# Shaping a minibinder against a nitrite reductase

The target was nitrite reductase (NO-forming) from Bacteroidota.

Target sequence: MKQPLITSFCFLAMFSCQPKAEKESIANGKEVYITNCISCHQPDGQGIEGIYPSLLKSDDITRSQTERTVTLIQFGSGFEGGMKPIMLTDKEITDVINYIQNTWQNKAPFLTKTELKQF

Starting binder: SEEVREIRREVREYAKEKRQEVRELAKEHGKNSPETQEELKKLIEAYDILLAIDNGEPGPREKYEALL

The two are predicted to dock like this:
């Protein structure tokens, strides 16, 4: 009994679990986005030039960029006239991040609620 | 390079500590207090330095020292 077969089986199980959880998070995040974000950032995430910035990134989103976005949601920008904090639960923040960061052209590793709490 | 890796780690550690500080100040004085807002601006700047590093922009050490 050798490791290669066991390793392959584990990889398949991991892939199966991850797509379902990702789909649920994105679907829930879309609801949060419609309720809390869409009026400024628009259905296509592009915002309004000169008023509300675009959420679209051409490159993969790094963990530090995710942390910045979470900070903006939780505390706002710290500038008058900038984004204000939005009262969301940790689950709602997690899900809306996953929606924003994996919708349109955006790509990022999925955020878990556990990872969010460690921010 | 090793220099970039080192400054990235330093700025990430700074941001982690600052985020905890902002969280504590918000609980104690409120999110809109001058104390919370002052440190929040530093936290956002630290994340902007990390973005600049990720984009290959020059001079991250200088940016970090100006933040301090």
């Amino acid at each position: 009994m050798k490791q290669p077969l066991i390793t392959s089986f584990c990889f398949l199980a991991m892939f199966s679990c991850q797509p379902k959880a990702e789909k649920e998070s994105i679907a829930n995040g879309k609801e949060v986005y419609i309720t809390n974000c869409i009026s400024c950032h628009q259905p296509d995430g592009q915002g309004i030039e000169g008023i509300y910035p675009s959420l679209l990134k051409s490159d993969d989103i790094t963990r530090s960029q995710t942390e910045r976005t979470v900070t903006l949601i939780q505390f706002g920008s710290g500038f008058e006239g900038g984004m204000k904090p939005i009262m969301l639960t940790d689950k709602e923040i997690t899900d809306v991040i996953n929606y924003i960061q994996n919708t349109w052209q955006n790509k990022a590793p999925f955020l878990t609620k556990t990872e969010l709490k460690q921010f | 390079s090793e220099e970039v890796r080192e400054i990235r780690r330093e700025v990430r550690e700074y941001a982690k500590e600052k985020r905890q500080e902002v969280r504590e100040l918000a609980k104690e004085h409120g999110k809109n207090s001058p104390e919370t807002q002052e440190e929040l601006k530093k936290l956002i700047e630290a994340y902007d330095i990390l973005l600049a590093i990720d984009n290959g922009e020059p001079g991250p050490r200088e940016k970090y020292e100006a933040l301090l």

All structures and effects on binding described here were computed, not measured in a laboratory.

## The binder's second helix and its neighbours

If tested, the mutant carrying N32Q and L51F should come out far ahead of the starting design. In the binder's loop, Asn32 had lacked a steady contact, whereas Gln32 rested against target Pro85. On the second helix, Phe51 met target Gln65 as leucine had, but with a broader surface, and binder Ile44 gained contact with target Arg68. Either replacement could have supplied the benefit. Both entered the baseline, the best design so far, on which the next mutants were built.

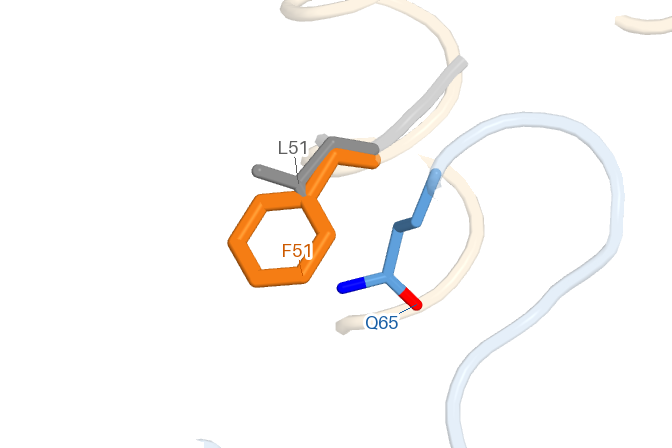
L51F beside target Gln65, with the old side chain in gray, the new one in orange and the target in blue. Throughout, dashed lines are the polar contacts of just the one model drawn; the text follows the consensus of the predictions, so the two can differ.

It would seem that R19V with L40Y left predicted affinity far lower. Arg19, on the binder's first helix, had touched target Phe119, while Leu40, on the second, had nestled against target Phe75, Ser77 and Gly78. The mutant could not be placed reliably, so crowding by the larger tyrosine was only a possible explanation. The baseline stayed.

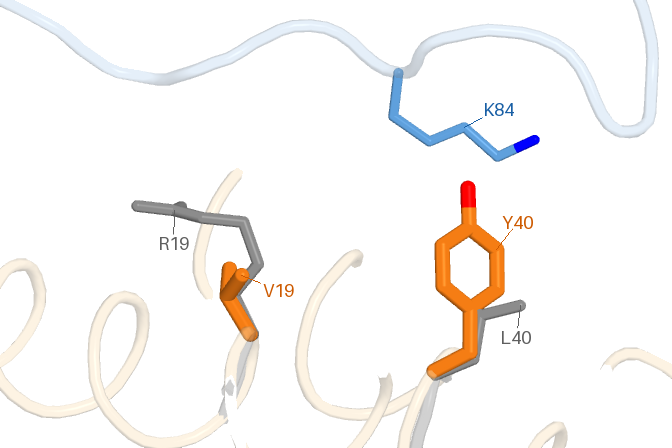
L40Y and R19V with target Lys84, the old binder overlaid on the new pose.

The binder was next changed by Q37A and L40R, and what followed was a large predicted impairment. Gln37, on the binder's second helix, had shared target Gly78 with Leu40. No dependable binding arrangement emerged, and the pair was dropped. A charged arginine may have suited leucine's snug site poorly, although the shortened residue 37 could also have contributed.

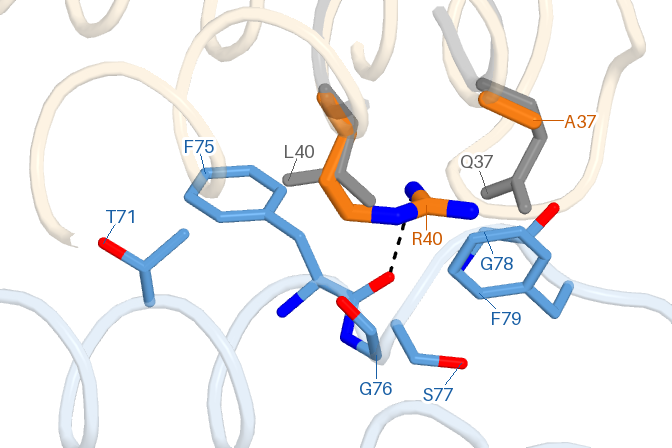
L40R and Q37A with target Thr71 and the stretch from Phe75 to Phe79.

A note on L43G with F51W: the pair weakened predicted affinity and was not kept. Binder Trp51 still met target Gln65, but Gly43 gave up leucine's contact with target Thr71, and binder Gln32 lost target Pro85. Glycine removes packing surface and tends to destabilize helices, which offered a plausible cause without clearing the tryptophan.

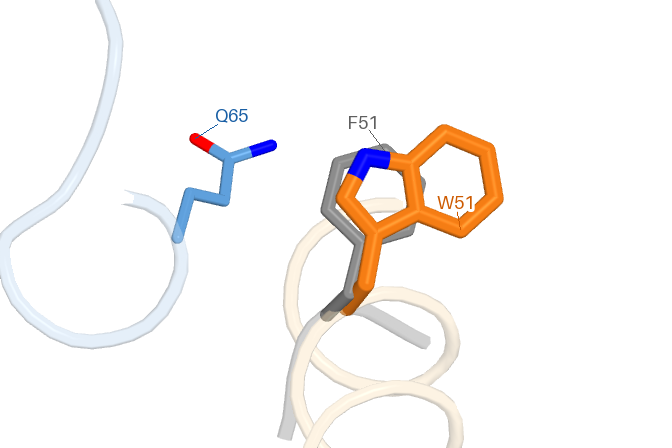
F51W beside target Gln65.

The V22F and Y47H changes seemed to hurt predicted binding badly. Val22, on the binder's first helix, had leaned on target Phe75. Tyr47, on the second, had lain against target Glu67 and Arg68 and hydrogen-bonded to the glutamate. The mutant's placement was too uncertain to distinguish excess bulk at 22 from lost reach at 47, and the baseline held.

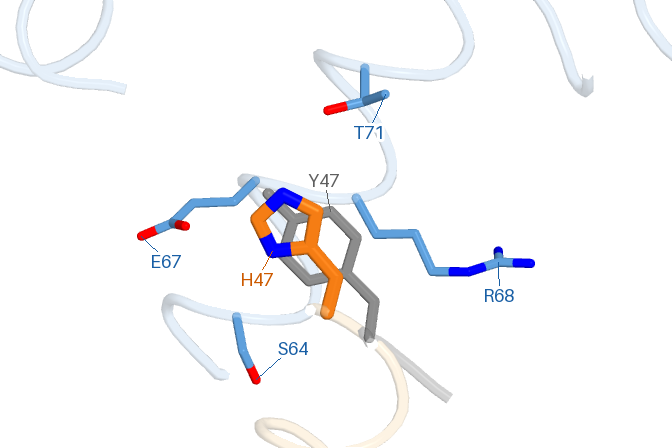
Y47H among target Ser64, Glu67, Arg68 and Thr71.

## Around target Phe75 and the adjoining loop

If R23F and D54N were tested together, they should fall far behind the baseline. Arg23, on the binder's first helix, had donated a hydrogen bond to the backbone of target Phe119. Phenylalanine has no side-chain donor and lay against target Phe75 instead. Binder residue 54 only grazed the target, at Thr62 before and at Thr62 and Ser64 afterward. Suspicion therefore leaned toward position 23, but neither replacement was kept.

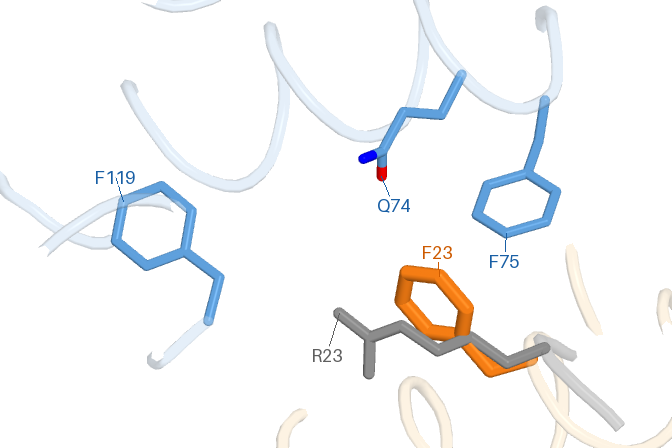
R23F with target Gln74, Phe75 and Phe119.

K31A, it would seem, left modelled affinity much lower. From the binder's loop, Lys31 had hydrogen-bonded to the backbone of target Gln74 and touched target Phe75 and Pro85. Lysine can do both jobs, with its amino tip and its hydrocarbon stem, while alanine has neither the donor nor the reach. This single replacement left no trustworthy complex, suggesting that Lys31 was an anchor, and the lysine stayed.

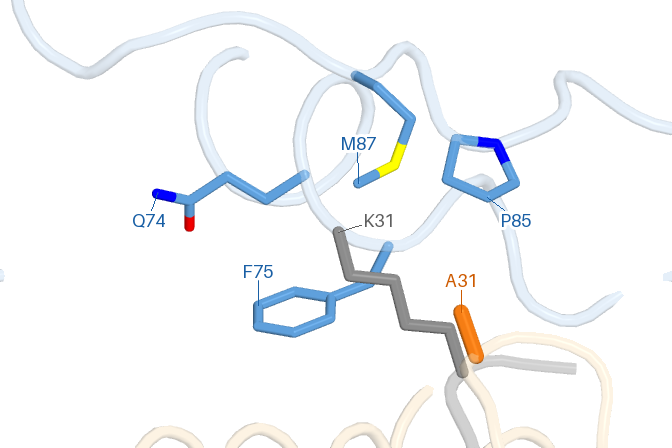
K31A with target Gln74, Phe75, Pro85 and Met87.

Changing the binder by V22K and R23K brought a severe impairment of computed binding, and both were discarded. Lys22 still touched target Phe75, and Lys23 preserved the hydrogen bond to the backbone of target Phe119. Elsewhere, binder Lys31 lost target Pro85 and binder Gln37 lost target Gly78. These modest shifts did not readily explain so large a drop, but keeping the bond at 23 was evidently not enough.

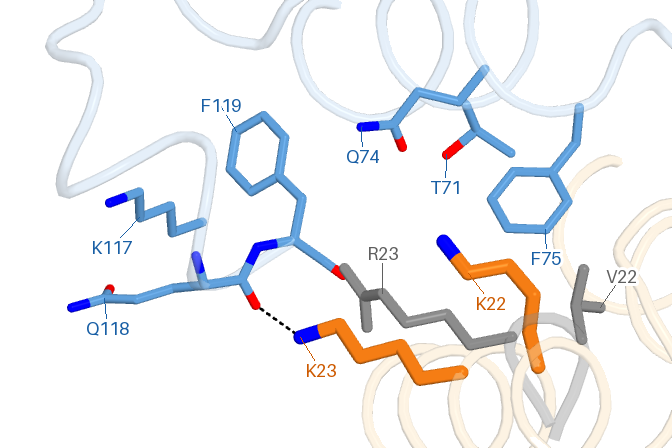
R23K and V22K with target residues including Thr71, Gln74, Phe75 and Phe119.

As for K41R, it improved predicted affinity. Lys41, on the binder's second helix, had rested on target Gly78 and Phe79. Arginine kept both contacts and added a hydrogen bond to the Gly78 backbone, which plausibly accounted for the gain, since loops often leave backbone groups free for a partner. Although binder Gln32 eased away from target Pro85, K41R joined N32Q and L51F in the baseline.

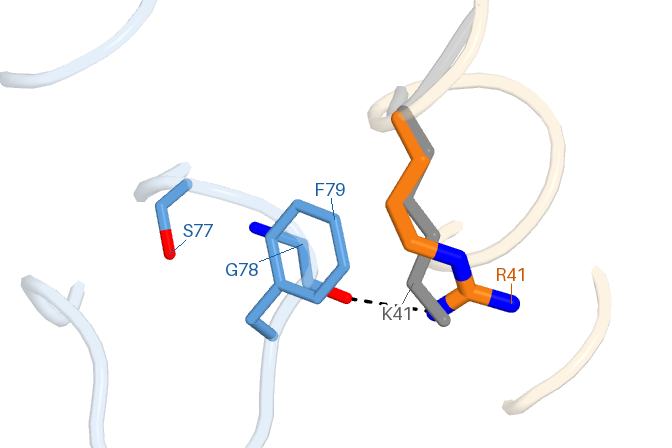
K41R beside target Ser77, Gly78 and Phe79.

The V22W and L43Y replacements appeared to do great harm to predicted binding. Binder Val22 and Leu43 had presented compact hydrocarbon surfaces to target Phe75 and Thr71, respectively. Two large rings may have overfilled that space, but the model settled on no reliable arrangement in which to check. Neither was carried forward.

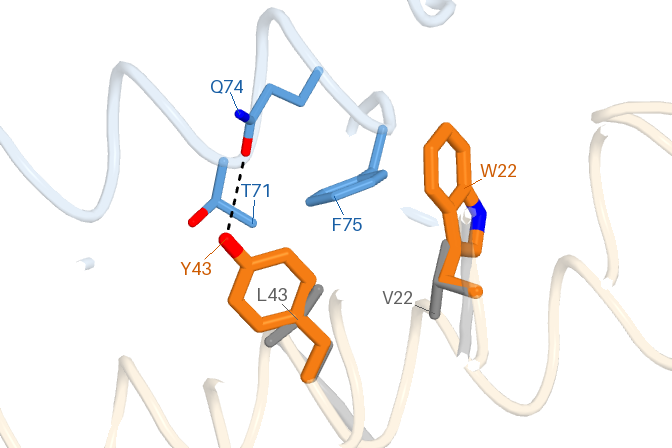
L43Y and V22W with target Thr71, Gln74 and Phe75, the old binder overlaid on the new pose.

Put to a test, Q32Y with L40H would be expected to trail the baseline by a wide margin. Binder Tyr32 met target Pro85, which glutamine had only brushed. His40 kept target Phe75 but exchanged leucine's contacts with Ser77 and Gly78 for hydrogen bonds to target Thr71 and the Gly76 backbone. Binder Gln37 also gained hydrogen bonds, while Lys31, Arg41 and Ile44 each lost some packing. The new bonds apparently did not repay the disturbed fit, and the mutant was dropped.

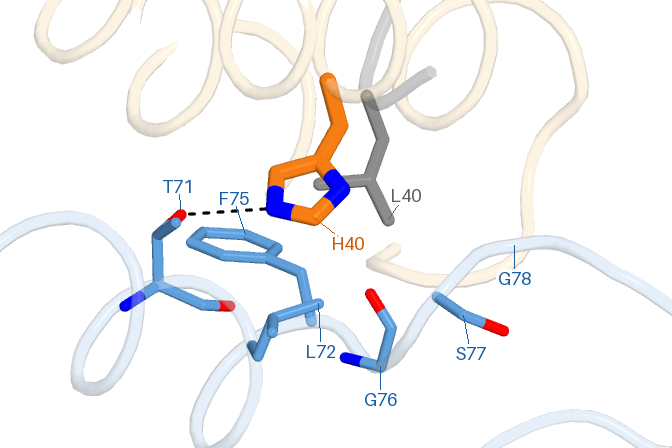
L40H with target Thr71, Leu72 and the stretch from Phe75 to Gly78.

## Along the target's Ser64 to Phe75 helix and its flanks

It would seem that I44N with Y47V left computed affinity far lower. Binder Ile44 had covered target Arg68, Thr71 and Leu72, next to Tyr47 on target Glu67 and Arg68. The mutant had no credible docked structure and was set aside. Lost packing surface was a likely cause, and neither asparagine nor valine is a good helix former.

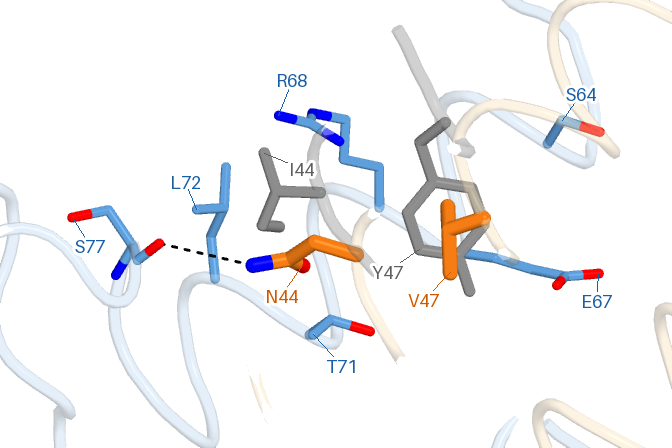
Y47V and I44N with target residues including Glu67, Arg68, Thr71 and Leu72.

The binder was changed by Q32V and R41Q, with essentially no net effect on predicted binding. Val32 lost only glancing contacts with target Lys84 and Pro85. Gln41 reproduced arginine's packing on target Gly78 and Phe79 and its bond to the Gly78 backbone. This suggested that hydrogen bonding mattered more than positive charge at 41. The baseline retained Gln32 and Arg41.

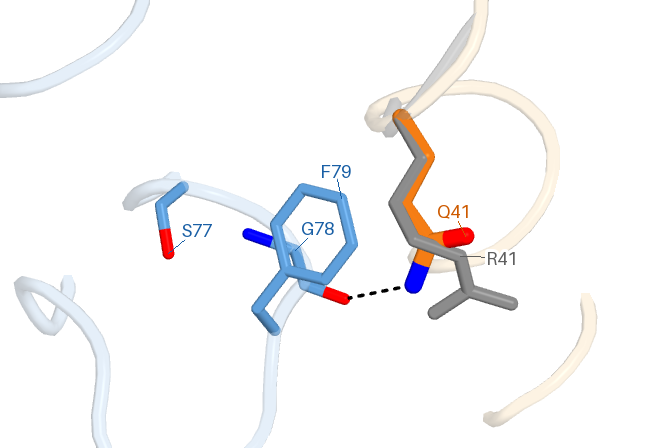
R41Q beside target Ser77, Gly78 and Phe79.

A note on R23M with D48A: together they greatly weakened predicted affinity. Binder Met23 kept contact with target Phe75 but lost the bond to the Phe119 backbone. On the second helix, Ala48 gave up aspartate's salt bridge to target Arg68. Binder Ile44 also lost that arginine, and Tyr47 its bond to target Glu67. Removing either polar side chain could have been costly, and both remained in the baseline.

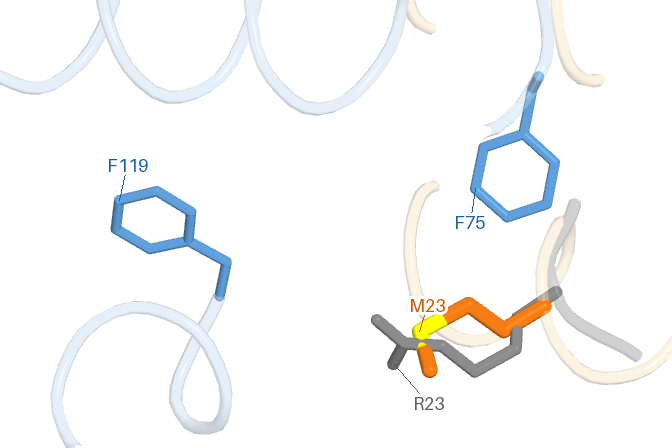
R23M with target Phe75 and Phe119.

The R12Y and A26M changes, both on the binder's first helix, seemed to hurt modelled binding severely. Arg12 had formed a salt bridge with target Glu67 and a hydrogen bond with target Ser64. Tyrosine still bonded to the glutamate but offered no opposite charge. Met26 touched target Phe75 as alanine had, while binder Lys31 lost that ring. Lost charge pairing or crowding near the lysine could each have been responsible, and neither replacement survived.

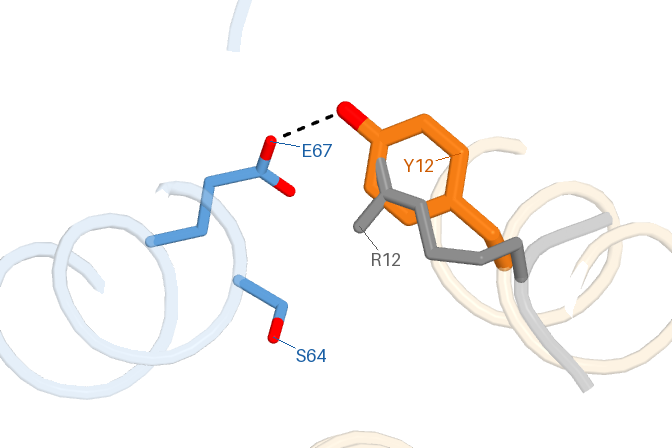
R12Y beside target Ser64 and Glu67.

If tested, R19M with Q37R should come out about level with the baseline. Binder Arg19 had hydrogen-bonded to target Thr71 and Gln74 and touched Phe119, whereas methionine simply lay against Thr71. Binder Arg37 kept target Gly78 and added a salt bridge to target Glu80, while Tyr47 lost its bond to target Glu67. Gains and losses may have cancelled, or all may have been minor. The baseline was unchanged.

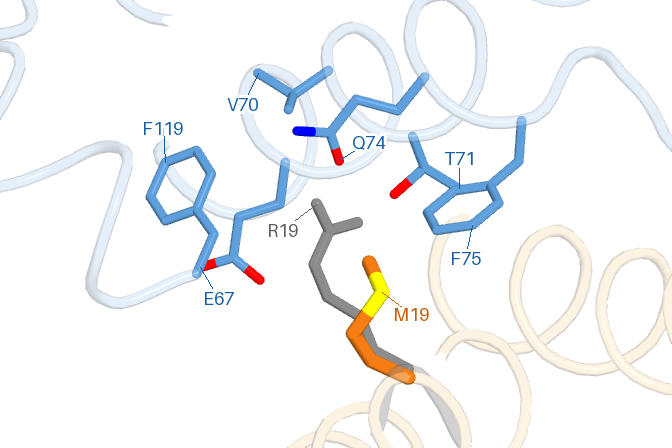
R19M with target residues including Thr71, Gln74 and Phe119.

Q37S with I44H, it would seem, left predicted affinity higher, and both entered the baseline. Binder Ser37 touched target Gly78 as glutamine had. His44 preserved isoleucine's contacts with target Arg68, Thr71 and Leu72, reached Ser77, and hydrogen-bonded to Arg68 and the Gly76 backbone. Binder Phe51 spread onto target Ser64 and Arg68, and Gln32 regained target Pro85, though Tyr47 lost its bond to target Glu67. A ring able both to pack and to bond plausibly suited this partly polar site, but histidine's share was never separated from serine's.

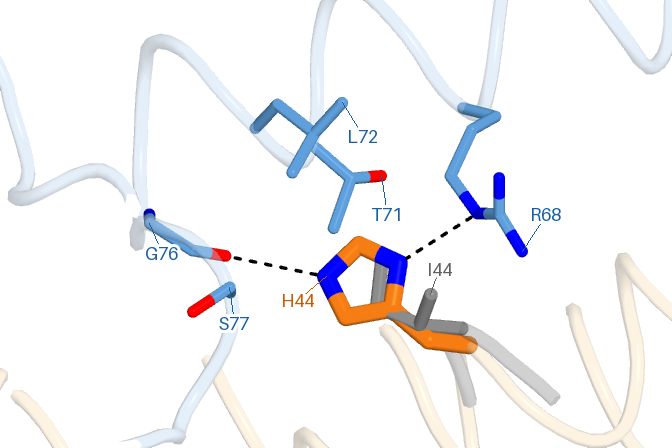
I44H among target Arg68, Thr71, Leu72, Gly76 and Ser77.

The binder was then changed by Y47R, and a large predicted impairment followed. Like tyrosine, Arg47 lay against target Glu67 and Arg68, and it added a salt bridge to Glu67 and hydrogen bonds to that residue's backbone and to target Thr71. However, binder Arg23 lost its bond to target Phe119, and Phe51 withdrew from target Ser64 and Arg68. Tyrosine's flat ring may have supported the wider fit better than a flexible, charged chain, and Tyr47 stayed.

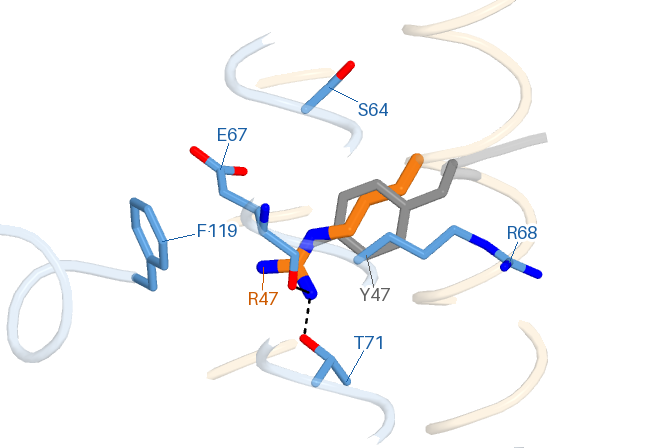
Y47R with target Ser64, Glu67, Arg68, Thr71 and Phe119.

## The interface as a whole

The best design carried N32Q, Q37S, K41R, I44H and L51F. It had a confidently modelled interface and was predicted to bind far better than the starting binder.

Final sequence: SEEVREIRREVREYAKEKRQEVRELAKEHGKQSPETSEELRKLHEAYDILFAIDNGEPGPREKYEALL

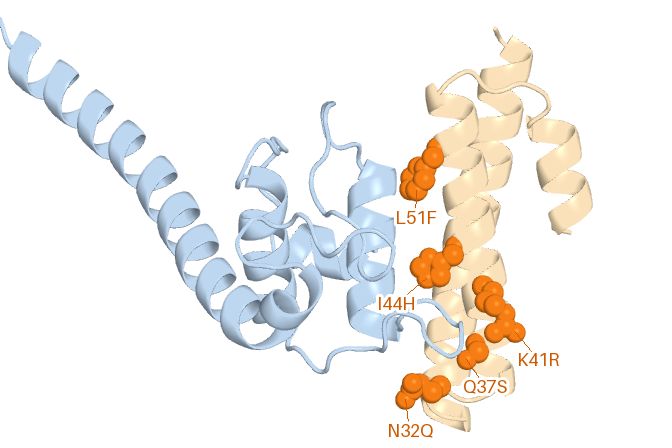
The final complex, with the target in pale blue, the binder in pale orange and side chains that differ from the start as orange spheres.

The predictions favored a second helix that combined close packing with well-placed polar groups. On the binder, that meant leucines at 40 and 43, against target Phe75 and Thr71, and a donor such as arginine or glutamine at 41 for the target's Gly78 backbone. It also meant histidine at 44 (introduced with Ser37), tyrosine at 47, aspartate at 48 facing target Arg68, and phenylalanine at 51 (introduced with Gln32). Tyr47 seemed more valuable for its ring than for its hydrogen bond.

Elsewhere on the binder, they favored Lys31 reaching the backbone of target Gln74, small nonpolar residues at 22 and 26 beside target Phe75, and arginines at 12 and 23 for target Glu67 and the Phe119 backbone. The evidence was cleanest at 31, 41 and 47, where replacements were made alone. Positions 32 and 37 accepted varied side chains, and 19 accepted methionine alongside Arg37.

The predictions disfavored trimming Lys31 or replacing Tyr47. They also disfavored paired changes that put rings or positive charges at 22 or 40, placed glycine or tyrosine at 43, or removed Arg12, Arg23 or Asp48. Extra hydrogen bonds accompanied better predicted binding only when the surrounding packing largely survived.